The nanobody covered a mixed surface on its target, a MazF family transcriptional regulator from Pseudomonadota. Strands supplied a hydrophobic patch of leucine, proline and isoleucine, which lay under the nanobody's CDR2 and part of its framework. Beside it, lysine and arginine side chains, mostly on loops, met CDR3.

Target sequence: MERLIRGGIHLARLDPAKGAEIGKLRPVALLSAPEILEIDSPLLFVCPLSSRSEPRYASLHVPLSPRDDLKAESFALVEHCRAISRTRLCGPPIARLTESEIEVVLHRLMRLVGL

Starting nanobody: QVQLVESGGALVQPGGSLRLSCAASGFTLPIDSTRWYRQAPGKEREWVAAIFFSLGIITYEDSVKGRFTISRDDARNTVYLQMNSLKPEDTAVYYCAAEEQPPTPRVFDDDDYDHWGQGTQVTVSS

All structures and binding outcomes here were computed, not measured. Each step applied one or more edits to the reference, the best design up to that point. Residues are numbered sequentially along each chain, with no antibody numbering scheme.

## Step 1: E99D

E99D, in CDR3, was predicted to impair binding greatly. The binder's Glu99 had rested against target Lys24 and formed a salt bridge with target Arg26. Aspartate kept the charge but was one methylene shorter, so it may have fallen short of Arg26 with nothing in this design to compensate. The variant could not be placed reliably on the target, and the starting design remained the reference.

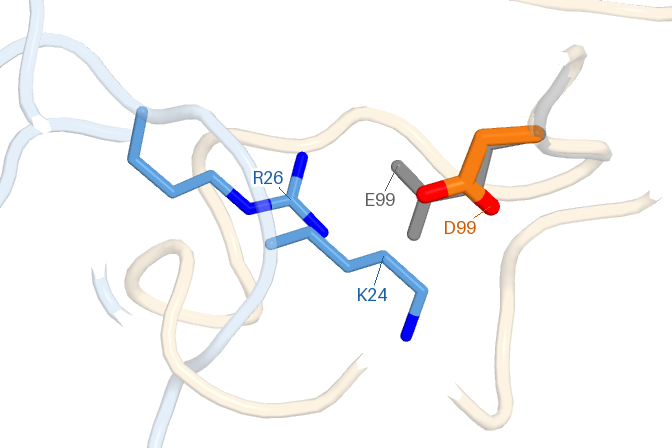
E99D laid onto the reference pose near target Lys24 and Arg26, with the old side chain gray, the new one orange and target residues blue. In every panel, a dashed line is a polar contact in that particular model; the text goes by what most predictions agree on, which may be fewer bonds.

## Step 2: L55E/E99Y

The L55E/E99Y variant was a far poorer predicted binder and was set aside. In CDR2, Leu55 had nestled against target Pro27, Ser51 and Leu70, its backbone hydrogen-bonded to those of target Lys71 and Ala72. Glutamate would put a charge in that largely nonpolar site, while tyrosine at 99 removed the charge that paired with target Arg26. Either could account for the result, and the model offered no dependable complex to inspect.

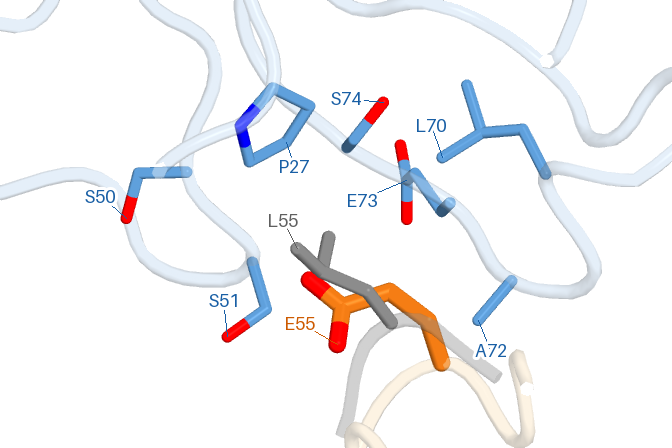
L55E laid onto the reference pose among target Pro27, Ser51, Leu70 and Ala72.

## Step 3: Q101A

The predicted effect of Q101A, in CDR3, was positive. The binder's Gln101 had lain against target Arg52, which alanine only grazed. The pose shifted: framework Tyr37 and Arg45 reached target Ile22, binder Val107 met target Pro48, and binder Phe108 left target Ala20. The gain may have come from this rearrangement, since the alanine itself touched so little. The variant became the reference.

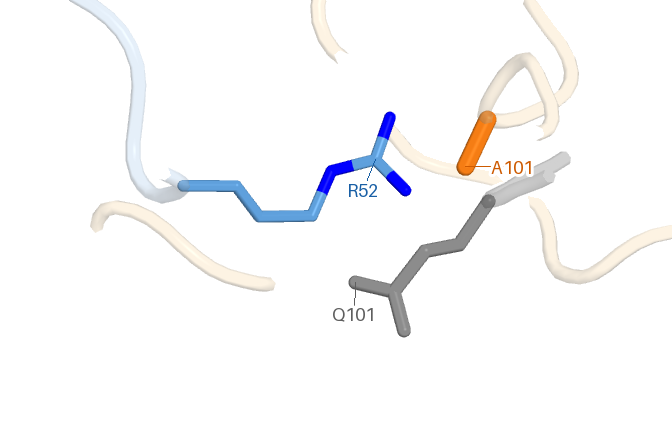
Q101A beside target Arg52.

## Step 4: F52P/F108H/D114N

Together, F52P/F108H/D114N had a strongly negative predicted effect, and none was kept. Phe52 of CDR2 had covered target Leu11 and Leu25. In CDR3, Phe108 had leaned on target His80 and Arg82, and Asp114 on target Lys24. Proline removed an aromatic ring and may have distorted the backbone, histidine was more polar, and asparagine gave up a charge beside a lysine. The resulting pose was uncertain, and the edits' shares could not be separated.

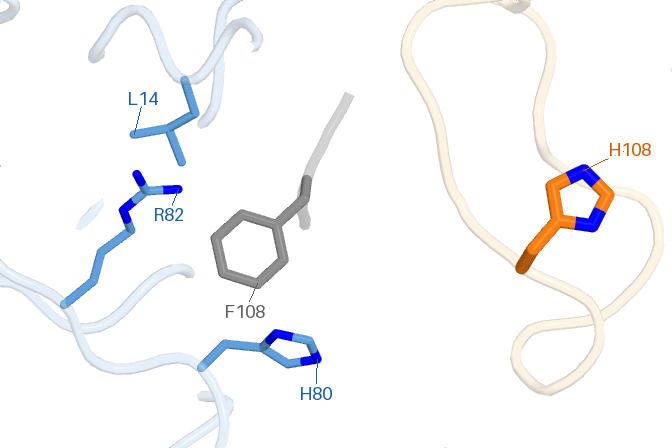
F108H laid onto the reference pose near target Leu14, His80 and Arg82.

## Step 5: P103S/P105E

Replacing two CDR3 prolines, P103S/P105E, gave a much poorer predicted binder. The binder's Pro103 had only brushed target Arg52, whereas Pro105 had sat against target Arg52 and Glu54. Losing both rings may have loosened the loop, and the new glutamate may have been repelled by Glu54. No convincing binding mode emerged, and the reference stood.

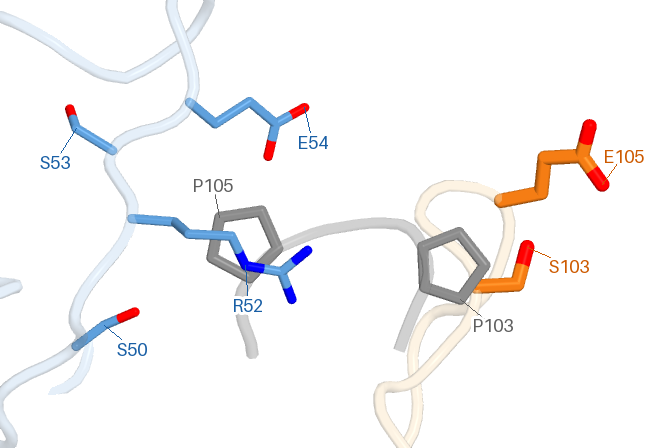
P103S/P105E laid onto the reference pose beside target Arg52 and Glu54.

## Step 6: R35Y/L55F

R35Y/L55F was predicted to impair binding severely and was dropped. In the reference, Arg35 of CDR1 had donated a hydrogen bond to the backbone of target Gly23, and binder Leu55 had occupied a niche lined by target Pro27, Ser50, Ser51, Leu70 and Ser74. A rigid phenyl ring may have fitted that niche badly, and tyrosine may have missed the hydrogen bond. The modelled complex was too uncertain to confirm either idea.

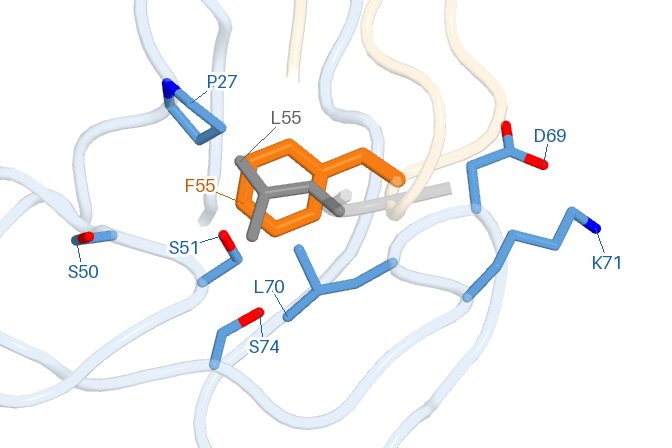
L55F among target Pro27, Ser50, Ser51, Leu70 and Ser74.

## Step 7: L55Y/P103Q

For L55Y/P103Q, the predicted effect was sharply negative, leaving the reference unchanged. Tyrosine brought a bulky ring to the niche around target Pro27 and Leu70, while glutamine replaced a CDR3 proline that had hardly reached target Arg52. The variant found no trustworthy placement. This fitted the idea that the niche disfavored aromatics, although neither aromatic was tried alone.

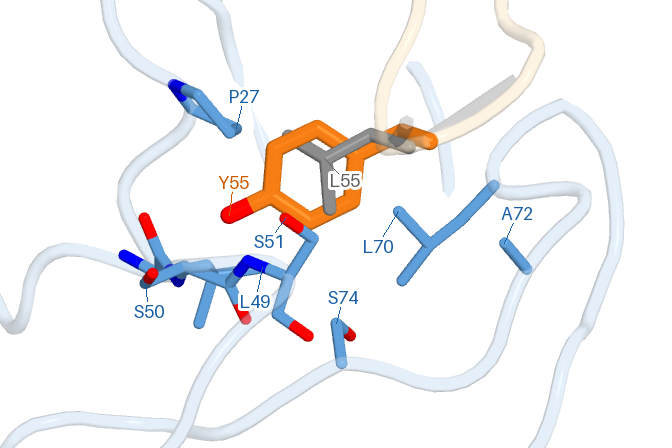
L55Y laid onto the reference pose near target Pro27, Ser51, Leu70 and Ser74.

## Step 8: F52Y

F52Y alone made the nanobody a far poorer predicted binder, so Phe52 stayed. Its ring had lain over target Leu11 and Leu25, and the edit added only a hydroxyl. Burying a polar group without a hydrogen-bond partner is costly, and there may also have been no room for it. Both explanations were inferences, as the variant's position on the target was unresolved.

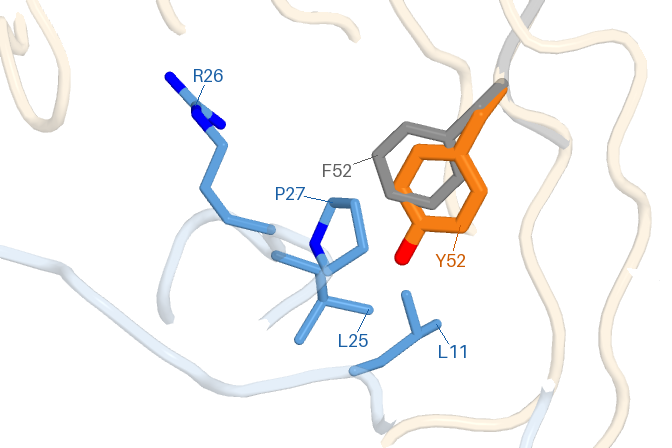
F52Y laid onto the reference pose over target Leu11, Leu25, Arg26 and Pro27.

## Step 9: P102K/P103G/V107G

The CDR3 edits P102K/P103G/V107G were predicted to impair binding heavily and were discarded. The binder's Pro102 had hydrogen-bonded through its backbone to target Arg52, Pro103 had skimmed the same residue, and Val107 had touched target Pro48 and His80. Lysine would bring positive charge close to that arginine, and two glycines probably made the loop more mobile. The model could not settle on a complex.

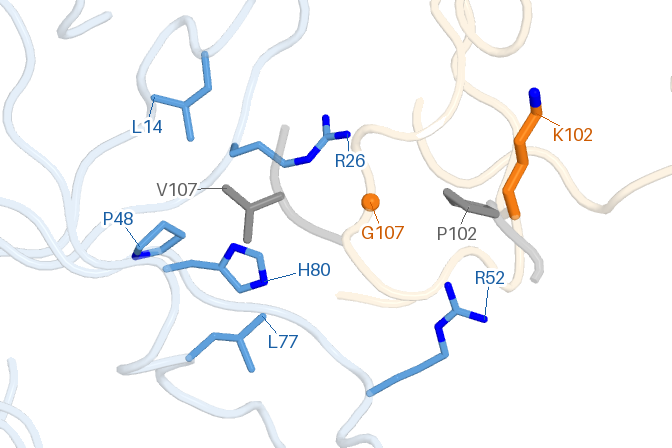
P102K/V107G laid onto the reference pose near target Arg26, Pro48, Arg52 and His80.

## Step 10: G56D

G56D, in CDR2, had a large negative predicted effect and was not retained. The binder's Gly56 had made only glancing contact with target Asp69, Lys71 and Ala72, so lost contacts explained little, and the new ones could not be trusted. The turn may have needed glycine's small size or backbone freedom, and repulsion from Asp69 could have added to the cost.

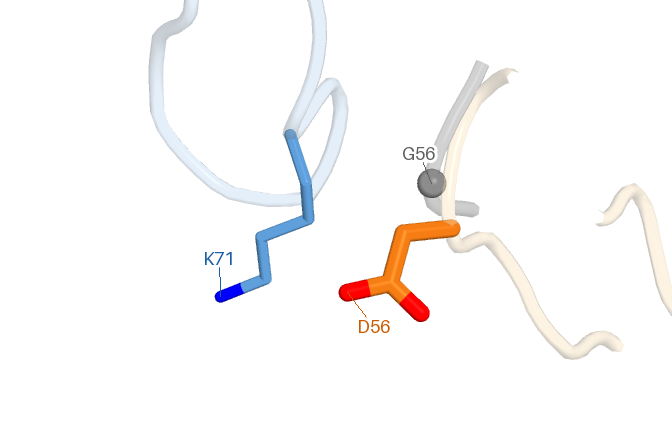
G56D beside target Lys71.

## Step 11: E99D/T104I/P105G

With E99D/T104I/P105G, the design was a much poorer predicted binder, and the reference held. The edits shortened the acid that had paired with target Arg26, replaced a threonine whose backbone had hydrogen-bonded to target Arg52, and removed the proline lying against target Arg52 and Glu54. Several CDR3 supports may have been disturbed at once, but no reliable structure showed which mattered.

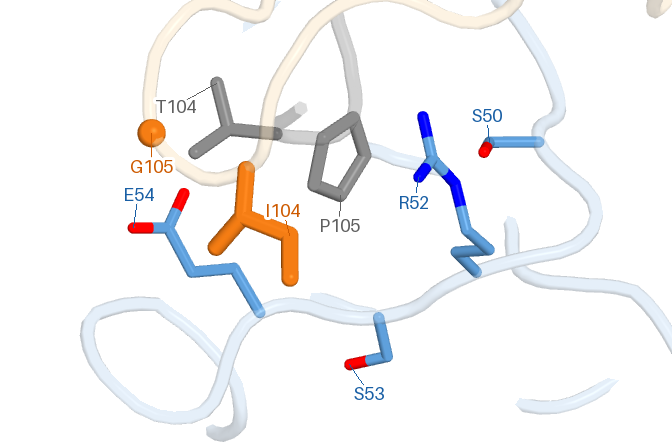
T104I/P105G laid onto the reference pose beside target Arg52 and Glu54.

## Step 12: L55M/A101Q/F108I

L55M/A101Q/F108I was predicted to improve binding greatly. The binder's Met55 kept all of leucine's contacts, including the backbone hydrogen bonds to target Lys71 and Ala72, and the restored Gln101 again lay against target Arg52. Binder Ile108 had no consistent partner where phenylalanine had met target His80 and Arg82, and binder Val107 left target Pro48 and His80.

These contacts did not explain so large a gain. Flexible, unbranched methionine may have fitted its niche more comfortably, but no edit was isolated. The variant became the reference, differing from the start only by L55M/F108I.

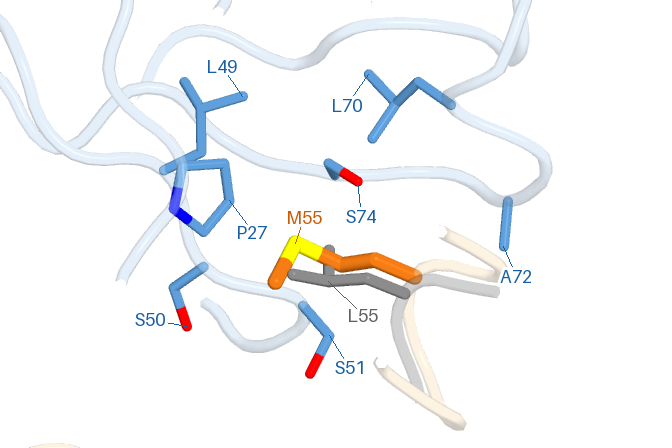
L55M among target Pro27, Ser50, Ser51, Leu70 and Ser74.

## Step 13: P102D

The predicted effect of P102D was strongly negative, and proline was retained. The backbone hydrogen bond from binder Pro102 to target Arg52 disappeared, with aspartate only grazing target Lys24 and Arg52. As the pose shifted, binder Gln101 and Pro105 also lost Arg52, and binder Glu99 gave up its salt bridge with target Arg26 and approached the like-charged target Asp15.

New contacts from binder Phe52 to target Arg26, and from the backbone of binder Glu100 to target Lys24, evidently did not compensate. Even near basic residues, the loop shape set by proline seemed to matter more than an added negative charge.

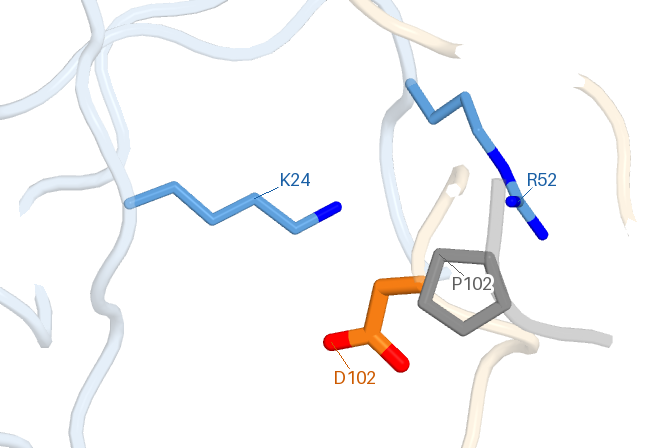
P102D near target Lys24 and Arg52.

## Step 14: M55L/T104I/R106S

M55L/T104I/R106S yielded a far poorer predicted binder and was not carried forward. It returned leucine to the CDR2 niche, replaced a threonine in faint contact with target Arg52, and removed binder Arg106, which had stretched along target Tyr57 and Glu79. Serine was probably too short to do the same. With no credible pose for the variant, the loss could not be assigned to any one edit.

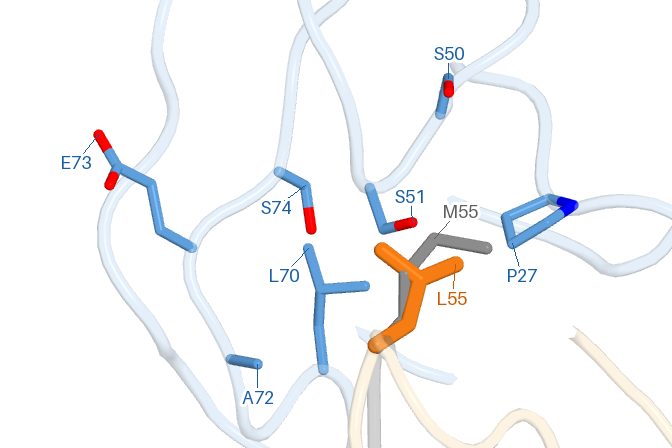
M55L among target Pro27, Ser51, Leu70 and Ala72.

## Step 15: G56A/I108Y

The pair G56A/I108Y was predicted to impair binding by a wide margin, so the reference stayed. Binder Gly56 had scarcely met target Asp69 and Lys71, binder Ile108 had lacked a lasting contact, and the variant's placement was doubtful, so contacts gave no explanation. Both replacements of Gly56 fared badly, suggesting a backbone requirement, though the bulky tyrosine may have contributed here.

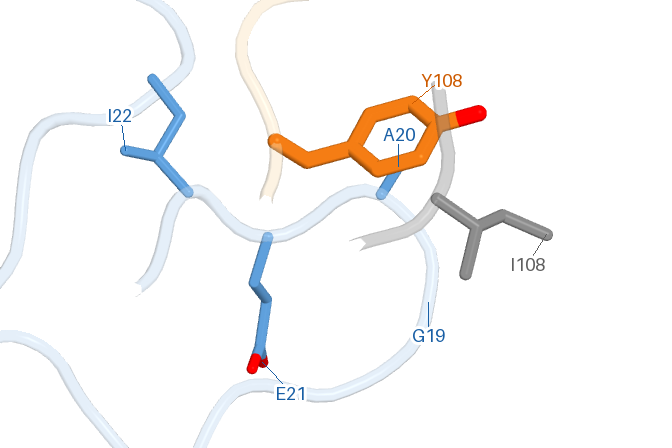
I108Y laid onto the reference pose beside target Gly19, Ala20, Glu21 and Ile22.

## Step 16: S54F/E99D

S54F/E99D produced a better predicted binder, and both edits were kept. In CDR2, Phe54 touched target Ser51 and Ala72 as lightly as serine had. Binder Asp99 stayed against target Lys24 and formed its salt bridge there, where glutamate had bridged to target Arg26. The pose shifted: binder Ile108 reached target Ala20, binder Asp110 met target Lys24 and hydrogen-bonded to the backbone of target Gly23, and framework Trp47 lost target Leu25.

E99D had been strongly unfavorable alone in step 1 and was part of the unfavorable step 11. Its effect therefore seemed to depend on the surrounding sequence and pose, and neither edit here could be credited separately.

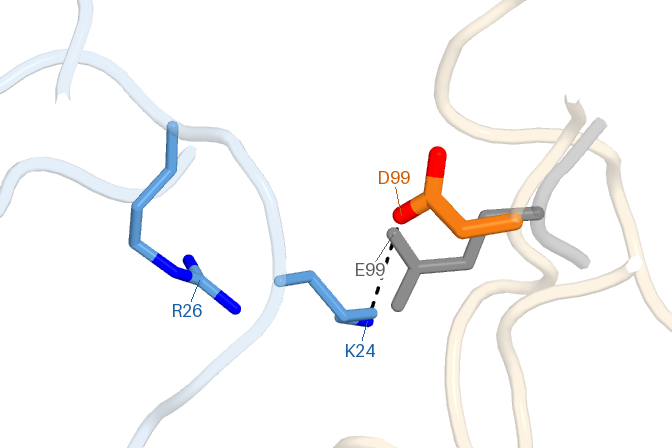
E99D beside target Lys24 and Arg26.

## The final design

The step 16 variant ranked highest in the series. It carried S54F/L55M/E99D/F108I and was a far better predicted binder than the start, with a confidently modelled interface.

Final nanobody: QVQLVESGGALVQPGGSLRLSCAASGFTLPIDSTRWYRQAPGKEREWVAAIFFFMGIITYEDSVKGRFTISRDDARNTVYLQMNSLKPEDTAVYYCAADEQPPTPRVIDDDDYDHWGQGTQVTVSS

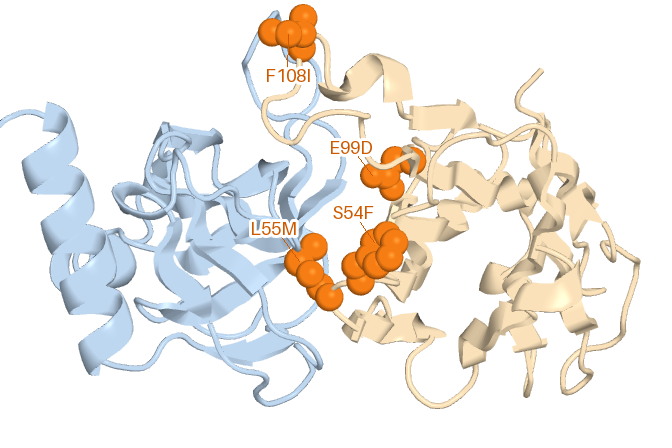
The whole final complex, with the target pale blue, the binder pale orange and the side chains that differ from the start as orange spheres.

## What the predictions favored

Over the target's strands, the predictions favored a largely nonpolar face. Binder Trp47, Phe52, Ile57 and Thr59 together covered target Leu11, Leu25, Pro27, Leu70 and Ile94. At binder position 55, the best designs had a flexible methionine in the niche by target Pro27 and Leu70, with its backbone bonded to target Lys71 and Ala72 and a glycine following it.

In CDR3, they favored acids facing the basic patch. Binder Asp99 paired with target Lys24, and Asp110 with both Lys24 and Arg26, while binder Asp109 and Asp111 hydrogen-bonded to the target's loop backbone. Binder Gln101, Pro102 and Pro105 held target Arg52, and binder Arg106 engaged target Tyr57.

Single edits argued against tyrosine at binder position 52 and aspartate at 56 or 102. Combined edits argued, less directly, against acidic or aromatic residues at 55 and against removing the other CDR3 prolines or Arg106. At position 99 the predictions favored an acid, with the suitable length apparently depending on whether the pose offered it target Arg26 or Lys24 as a partner.